Mutations at the interface between a minibinder and a Knr4/Smi1-like domain-containing protein

The site on this Knr4/Smi1-like domain-containing protein posed a problem of mixed chemistry. Its many acidic side chains lay among lysines, aromatic rings and aliphatic groups, so a binder had to cover nonpolar surface without burying unpaired charges. The starting binder was a helical protein of 91 residues. All structures and binding outcomes described here came from computation, not from experiment.

Target sequence: MEEIFFVNKIKKLIDILDSKELVVKGCDEYQILNLEDKYGKLPRYYKIYLSLIGIDSGDFKKGTDILFKNIDDINEWTIELMQENHIKLPDKMFSFSLHQGYSALFFVDRNDDDPYVYCYTEGDEIKKMEYVFSEYILAEIDLYKKYQCNSL

Starting binder sequence: MRFRSSSSERREERRELFREVMRRLMARFGGDKGPKIRDAIIRVAASADPSDEEDALEELDERIRDVIDDLSPEDIEFVRELLLELLEMYR

Predicted complex (target, then binder):
């Protein structure tokens, strides 16, 4: 996916969130640099996502931990979830999303700009999803829009 | 975690409900149906804010139809009720 297309799709989401008077805020350069100091290199498209809406994203993904402030908790919880279920931790795992404590999304190929998404859900095995991070985000934006249209 | 926060306690409660929902799902559906329905439920439950139950149920129906052709009306209703139980945790 082209970077400009990804950025423009997130900016259109931001316009919707702004029109609802919801708070939207991205990470600054120091926050992203400090994150990479702690965790190592992160995918370029994930850093773009964080820079646009990583601090506050309104009601986008409500009910899922995905914000910058949650990253430490997401990773700690995902490690515990896998260990409690006897799942071998992938080398260089970085978890970016945790839904309600039982379903985590993560990267293993962190040197890729736009890596495949991996998923662990309690009671299952680790799955490599059929989509990369940018495709995941756009699909979530499309569902958000669908829900807004149907709710009206 | 040695010390529980209120958010950690809520996550643990949600894990317990999820395990129970999945147990009921897998007990009703054998073969590869259980895992396919589970993936659909999780995808809908984890998507953007599905606060309107009708929208969530419609999305679930669409996703199930994409992967399973032969669920009875009773099976569909059972699956819909499982999703609703997971969604009540958000209230």
């Amino acid at each position: 996916m082209e970077e400009i297309f990804f950025v423009n799709k997130i900016k259109k989401l931001i316009d919707i969130l702004d029109s609802k008077e919801l708070v939207v805020k991205g990470c600054d350069e120091y926050q992203i640099l400090n994150l990479e100091d702690k965790y190592g290199k992160l995918p370029r498209y994930y850093k773009i996502y964080l820079s646009l809406i990583g601090i506050d994203s309104g009601d986008f993904k409500k009910g899922t931990d995905i914000l910058f402030k949650n990253i430490d908790d997401i990773n700690e919880w995902t490690i515990e979830l896998m260990q409690e279920n006897h799942i071998k931790l992938p080398d260089k795992m970085f978890s970016f999303s945790l839904h309600q404590g039982y379903s985590a999304l993560f990267f293993v190929d962190r040197n890729d700009d736009d890596p495949y998404v991996y998923c662990y859900t309690e009671g299952d095995e680790i799955k490599k999803m059929e989509y990369v991070f940018s495709e995941y985000i756009l699909a979530e934006i499309d569902l958000y829009k669908k829900y807004q249209c149907n709710s009206l | 975690m040695r010390f529980r926060s209120s958010s950690s306690e809520r996550r643990e409660e949600r894990r317990e409900l999820f395990r129970e929902v999945m147990r009921r799902l897998m007990a009703r559906f054998g073969g590869d149906k259980g895992p396919k329905i589970r993936d659909a439920i999780i995808r809908v439950a984890a998507s953007a804010d599905p606060s309107d139950e009708e929208d969530a149920l419609e999305e679930l129906d669409e996703r199930i139809r994409d992967v399973i052709d032969d669920l009875s009306p009773e099976d569909i209703e059972f699956v819909r009720e499982l999703l609703l139980e997971l969604l009540e945790m958000y209230r």

Each candidate was made from, and compared with, the parent sequence, meaning the best design up to that point. All mutations were in the binder.

Candidate 1 combined S8K in helix 1 with Y90E in helix 4 and was predicted to bind more tightly. S8 had only grazed target W77, whereas the longer lysine packed against it. E90 kept the tyrosine's hydrogen bond to target H99 and its packing against H99 and Q100, and added a hydrogen bond to target Y102. Either gain may have helped, and both mutations were carried forward.

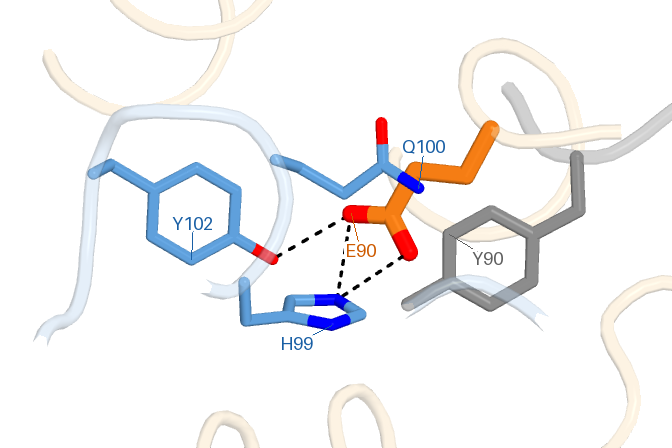
Y90E beside target H99, Q100 and Y102, with the old side chain in gray, the new one in orange and target residues in blue. Throughout, dashed lines are the polar contacts of just the one model drawn; the text follows the consensus of the predictions, so the two can differ.

Candidate 2, with K8M and the helix 2 mutation R38Y, scored far below the parent sequence. K8 had rested on target W77, and R38 had formed a salt bridge with target D124. The variant could not be placed reliably, so its contacts were unknown, although removing positive charges opposite an acidic surface was a plausible cost.

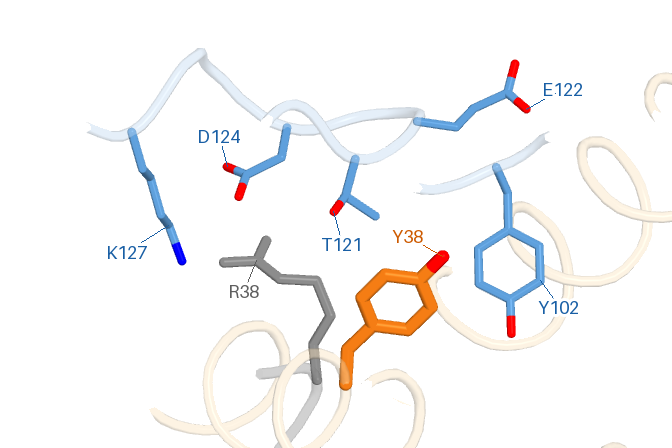
R38Y, with the variant laid onto the earlier design's pose, near target Y102, T121, E122, D124 and K127.

In candidate 3, R38Y together with E59Y in helix 3 was predicted to diminish binding sharply. E59 had packed against target L143 and paired with target K146 in a salt bridge that tyrosine cannot form. Again no dependable pose emerged. Suspicion fell on the shared R38Y, but it was never tested alone.

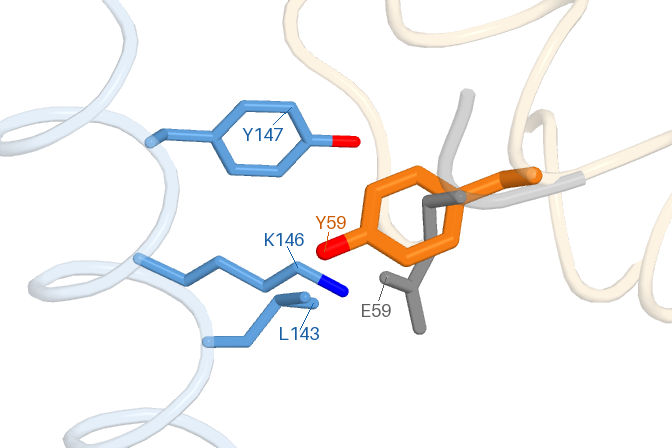
E59Y with target L143, K146 and Y147.

Candidate 4 carried R11Y in helix 1 and D55A in helix 3 and scored about level with the parent sequence. Y11 replaced the arginine's salt bridge to target D65 with a hydrogen bond and extended its packing from target W77 and G101 to L98 and Q100, perhaps an even trade. A55 touched target Y147 as the aspartate had. Neither mutation was kept.

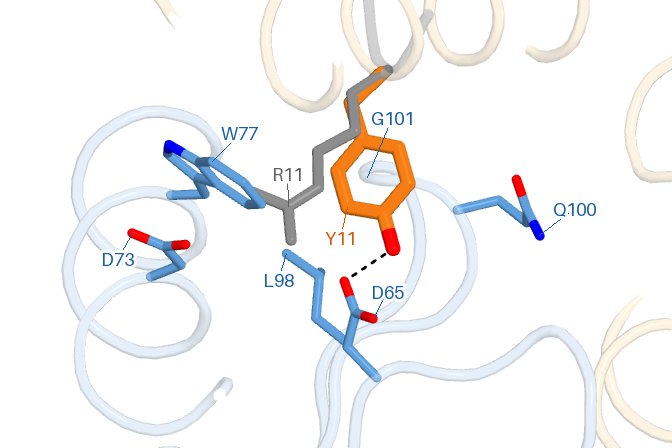
R11Y among target D65, D73, W77, L98, Q100 and G101.

With A46H in helix 2 and the reversion E90Y, candidate 5 was predicted to bind more weakly. H46 gained a hydrogen bond to target S103, but backbone hydrogen bonds from position 46 to target T64 and from binder A45 to target H99 disappeared, suggesting that the larger ring disturbed a close fit. Y90 also lacked the glutamate's bond to target Y102, so the cause remained ambiguous.

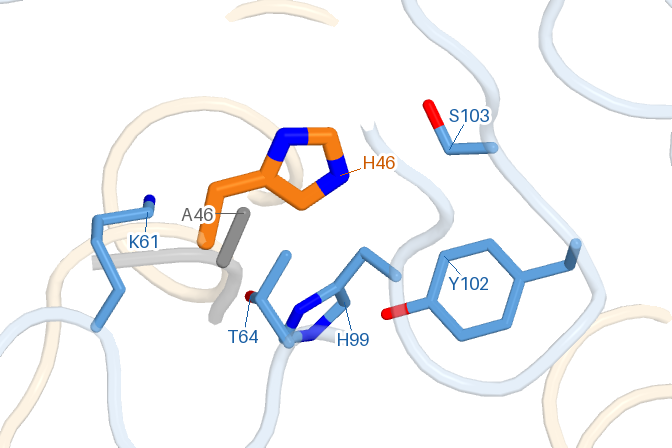
A46H surrounded by target K61, T64, H99, Y102 and S103.

Candidate 6 paired S47N in helix 2 with E90T and scored far below the parent sequence. N47 preserved the serine's hydrogen bond to target E140 and also reached target K61 and L143. T90 lost its hold on target H99 and Y102, touching only Q100, while binder R11 lost its salt bridge to target D65. The losses may have outweighed the gains, but neither mutation could be singled out.

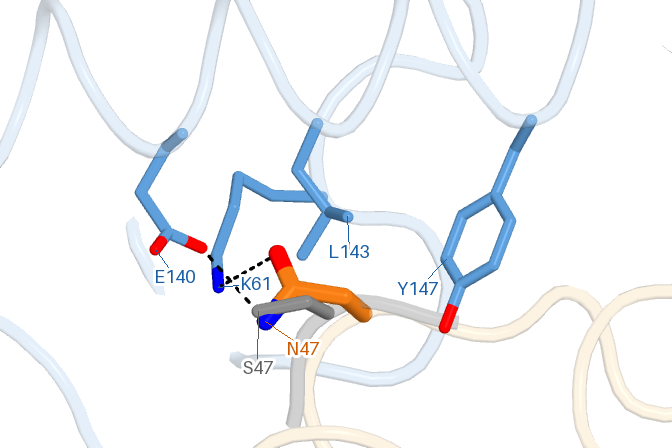
S47N near target K61, E140, L143 and Y147.

R4E and F18L, both in helix 1, left predicted binding essentially unchanged in candidate 7. Position 4 went from having no stable partner to brushing target K69. L18 retained the phenylalanine's packing against target Y102 and E122, though not T121, so a smaller hydrophobic group appeared adequate. Nearby salt bridges rearranged, with binder K8 and R11 engaging target E80. The parent sequence was retained.

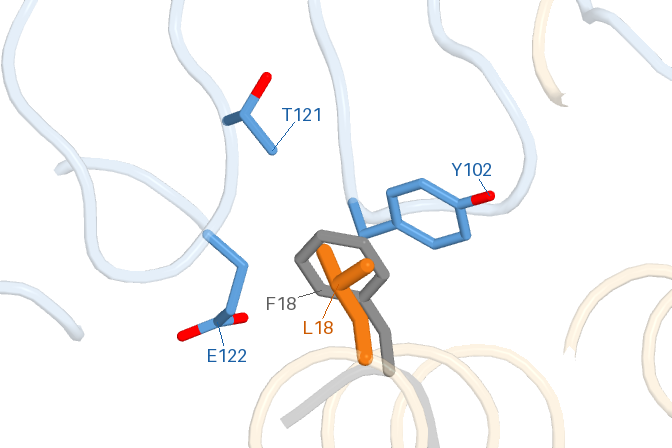
F18L beside target Y102, T121 and E122.

Candidate 8, bearing R14E in helix 1 and D55S, scored on a par with the parent sequence and was not adopted. Despite the charge reversal, E14 still lay against target Q100, exchanging a hydrogen bond to that residue for one to the backbone of target G101. S55 stayed on target Y147 and bonded to N150. Binder E90 lost its hydrogen bond to target Y102 without an evident net penalty.

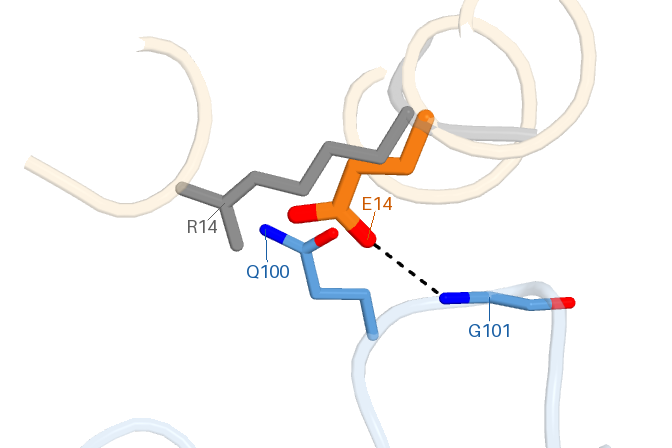
R14E next to target Q100 and G101.

Candidate 9 joined R11Y to the loop mutation D52Y and was predicted to bind about as tightly as the parent sequence. Y11 again traded the salt bridge to target D65 for a hydrogen bond and broader packing. Y52 settled against target S151, which the aspartate had scarcely reached. The added contact brought no clear benefit, and both mutations were dropped.

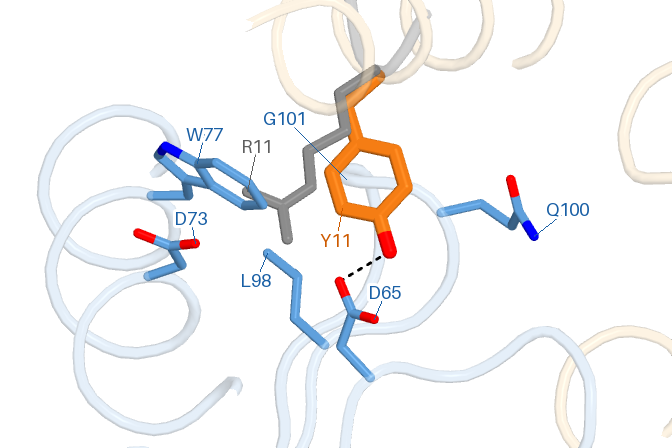
R11Y facing target D65, D73, W77, L98, Q100 and G101.

In candidate 10, the helix 1 mutations R15K and F18I were predicted to destabilize the complex severely. R15 had bridged target E84 and E122 while lying against W77, L81, G101 and Y102, and F18 had also covered Y102. The variant gave no trustworthy pose. Lysine may have failed to replace arginine's broad, flat guanidinium group, or the β-branched isoleucine may have fitted poorly where leucine had been tolerated.

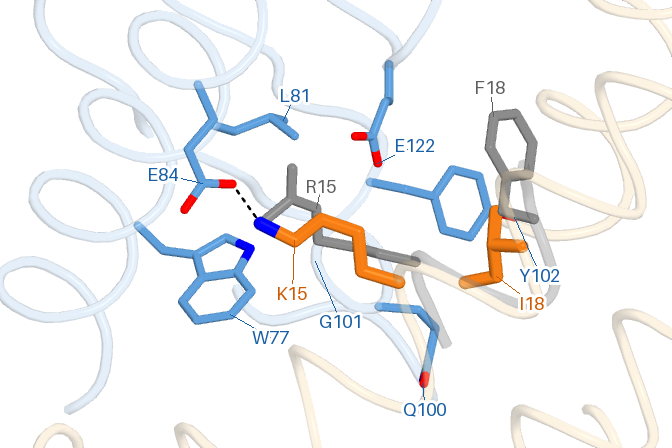
R15K and F18I with target W77, L81, E84, Y102 and E122.

Candidate 11 introduced L86S and E90L in helix 4 and was predicted to bind much more weakly. S86 gave up a marginal contact with target Y102, and L90 kept target Q100 but could not hydrogen-bond to H99 or Y102. Binder F18 and R19 also stopped packing against target E122. Replacing L86 might have loosened the binder's own fold, which the interface contacts could not establish.

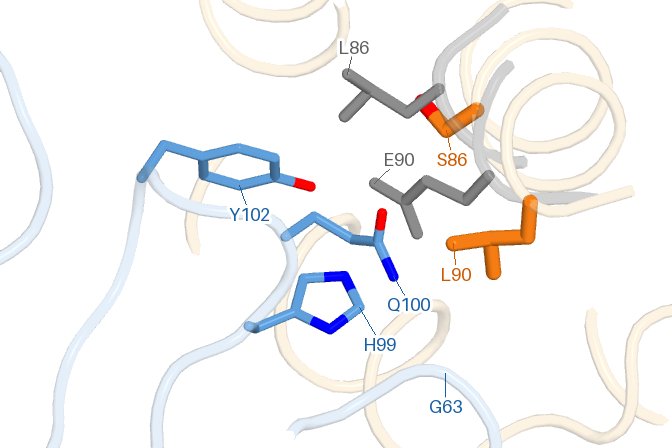
E90L and L86S near target G63, H99, Q100 and Y102.

D49H and S51F, in the loop between helices 2 and 3, were predicted to boost binding in candidate 12. S51 had made no lasting contact, whereas F51 packed against target L143, Y144 and Y147, a nonpolar patch well suited to an aromatic ring. D49 had only skimmed target K62, but H49 lay against K62 and G63, and the intervening binder P50 now met target D59, K62 and Y144. Drawing this loop into the interface probably explained the gain. Both mutations entered the parent sequence.

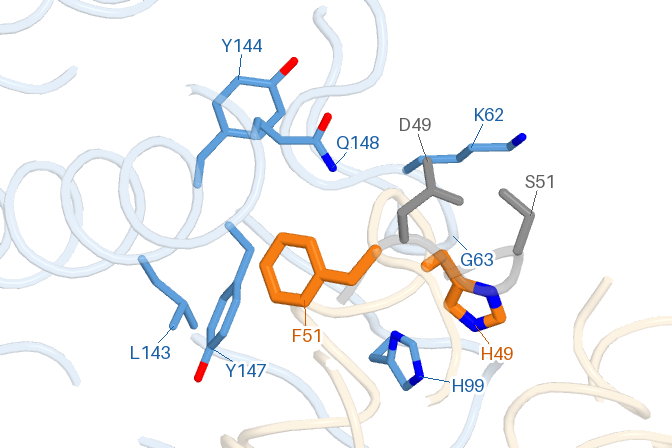
S51F and D49H, with the old binder laid onto the new pose, near target K62, G63, L143, Y144 and Y147.

Candidate 13, with R4Q and E90A, scored about the same as the new parent sequence and did not replace it. Q4 lost the arginine's salt bridge to target E76, and A90 lost the hydrogen bonds to target H99 and Y102, keeping only contact with Q100. Binder A45 regained its backbone bond to H99, possibly in compensation. The E90 hydrogen bonds thus seemed dispensable here, which cautioned against blaming earlier declines on their loss alone.

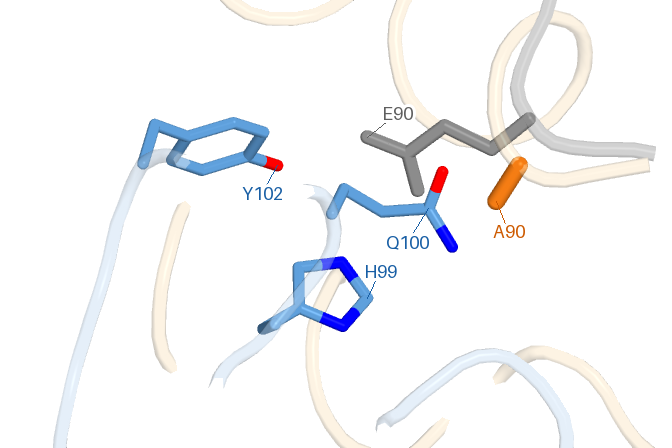
E90A beside target H99, Q100 and Y102.

In candidate 14, F18E and the helix 3 mutation E58V had little effect on predicted binding. E18 remained against target Y102 but left T121, and V58 touched target Y147 as the glutamate had. Binder R38 exchanged its salt bridge to target D124 for a hydrogen bond to the backbone of target E122, so loss of that bridge alone was unlikely to explain the R38Y results. The parent sequence stood.

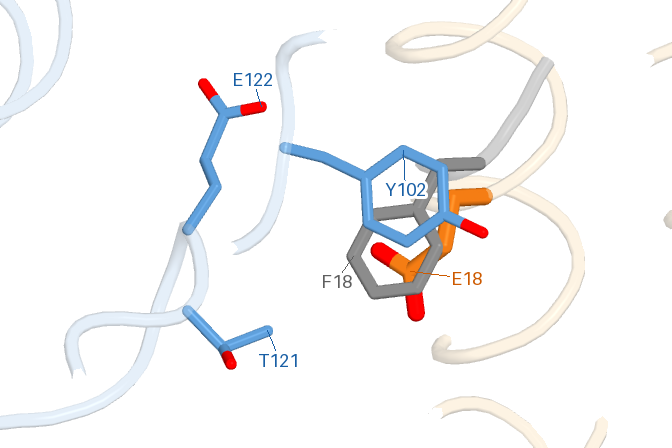
F18E with target Y102, T121 and E122.

Candidate 15 combined F51S with E90T and scored below the parent sequence. S51 no longer engaged target L143, Y144 or Y147, binder H49 withdrew from target K62 and G63, and T90 touched only target Q100. Because alanine at position 90 had shed the same contacts without net cost, the missing phenylalanine was the likelier cause, although a penalty specific to threonine could not be excluded.

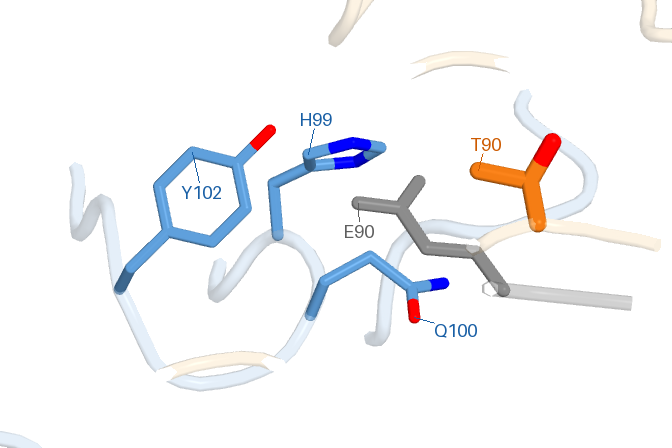
E90T near target H99, Q100 and Y102.

The best design overall was candidate 12, which carried S8K, D49H, S51F and Y90E. It scored far above the starting binder, and its interface was modelled with confidence.

Final binder sequence: MRFRSSSKERREERRELFREVMRRLMARFGGDKGPKIRDAIIRVAASAHPFDEEDALEELDERIRDVIDDLSPEDIEFVRELLLELLEMER

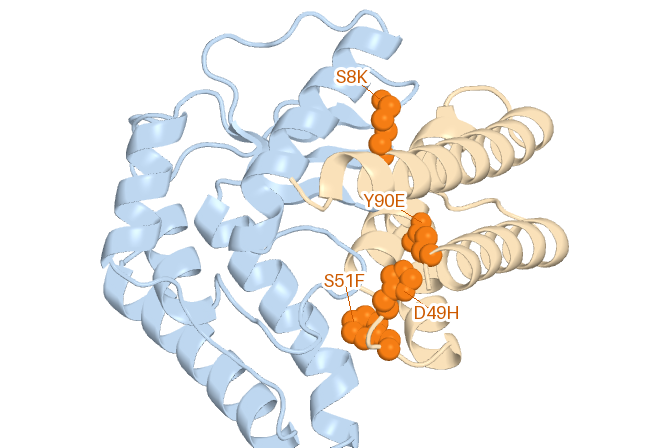
The whole final complex, with the target in pale blue, the binder in pale orange and side chains that differ from the start as orange spheres.

Taken together, the predictions favored a basic face on binder helix 1, with K8, R11, R15 and R19 meeting target carboxylates and the first three also covering W77. They favored an aromatic ring at loop position 51 against target L143, Y144 and Y147, accompanied by histidine at 49. In helix 2, the preferred designs kept arginine at 38, a small residue at 46 and serine at 47, and in helix 3 they kept E59 opposite target K146. Glutamate at 90 suited target H99 and Y102, although alanine was tolerated once the loop was engaged. Binder positions 4, 11, 14, 18, 52, 55 and 58 accepted some substitutions without gain. The changes to avoid, each seen only alongside another mutation, were chiefly tyrosine at 38, R15K with F18I, larger residues at 46 or 47, serine at 51 or 86, and threonine or leucine at 90.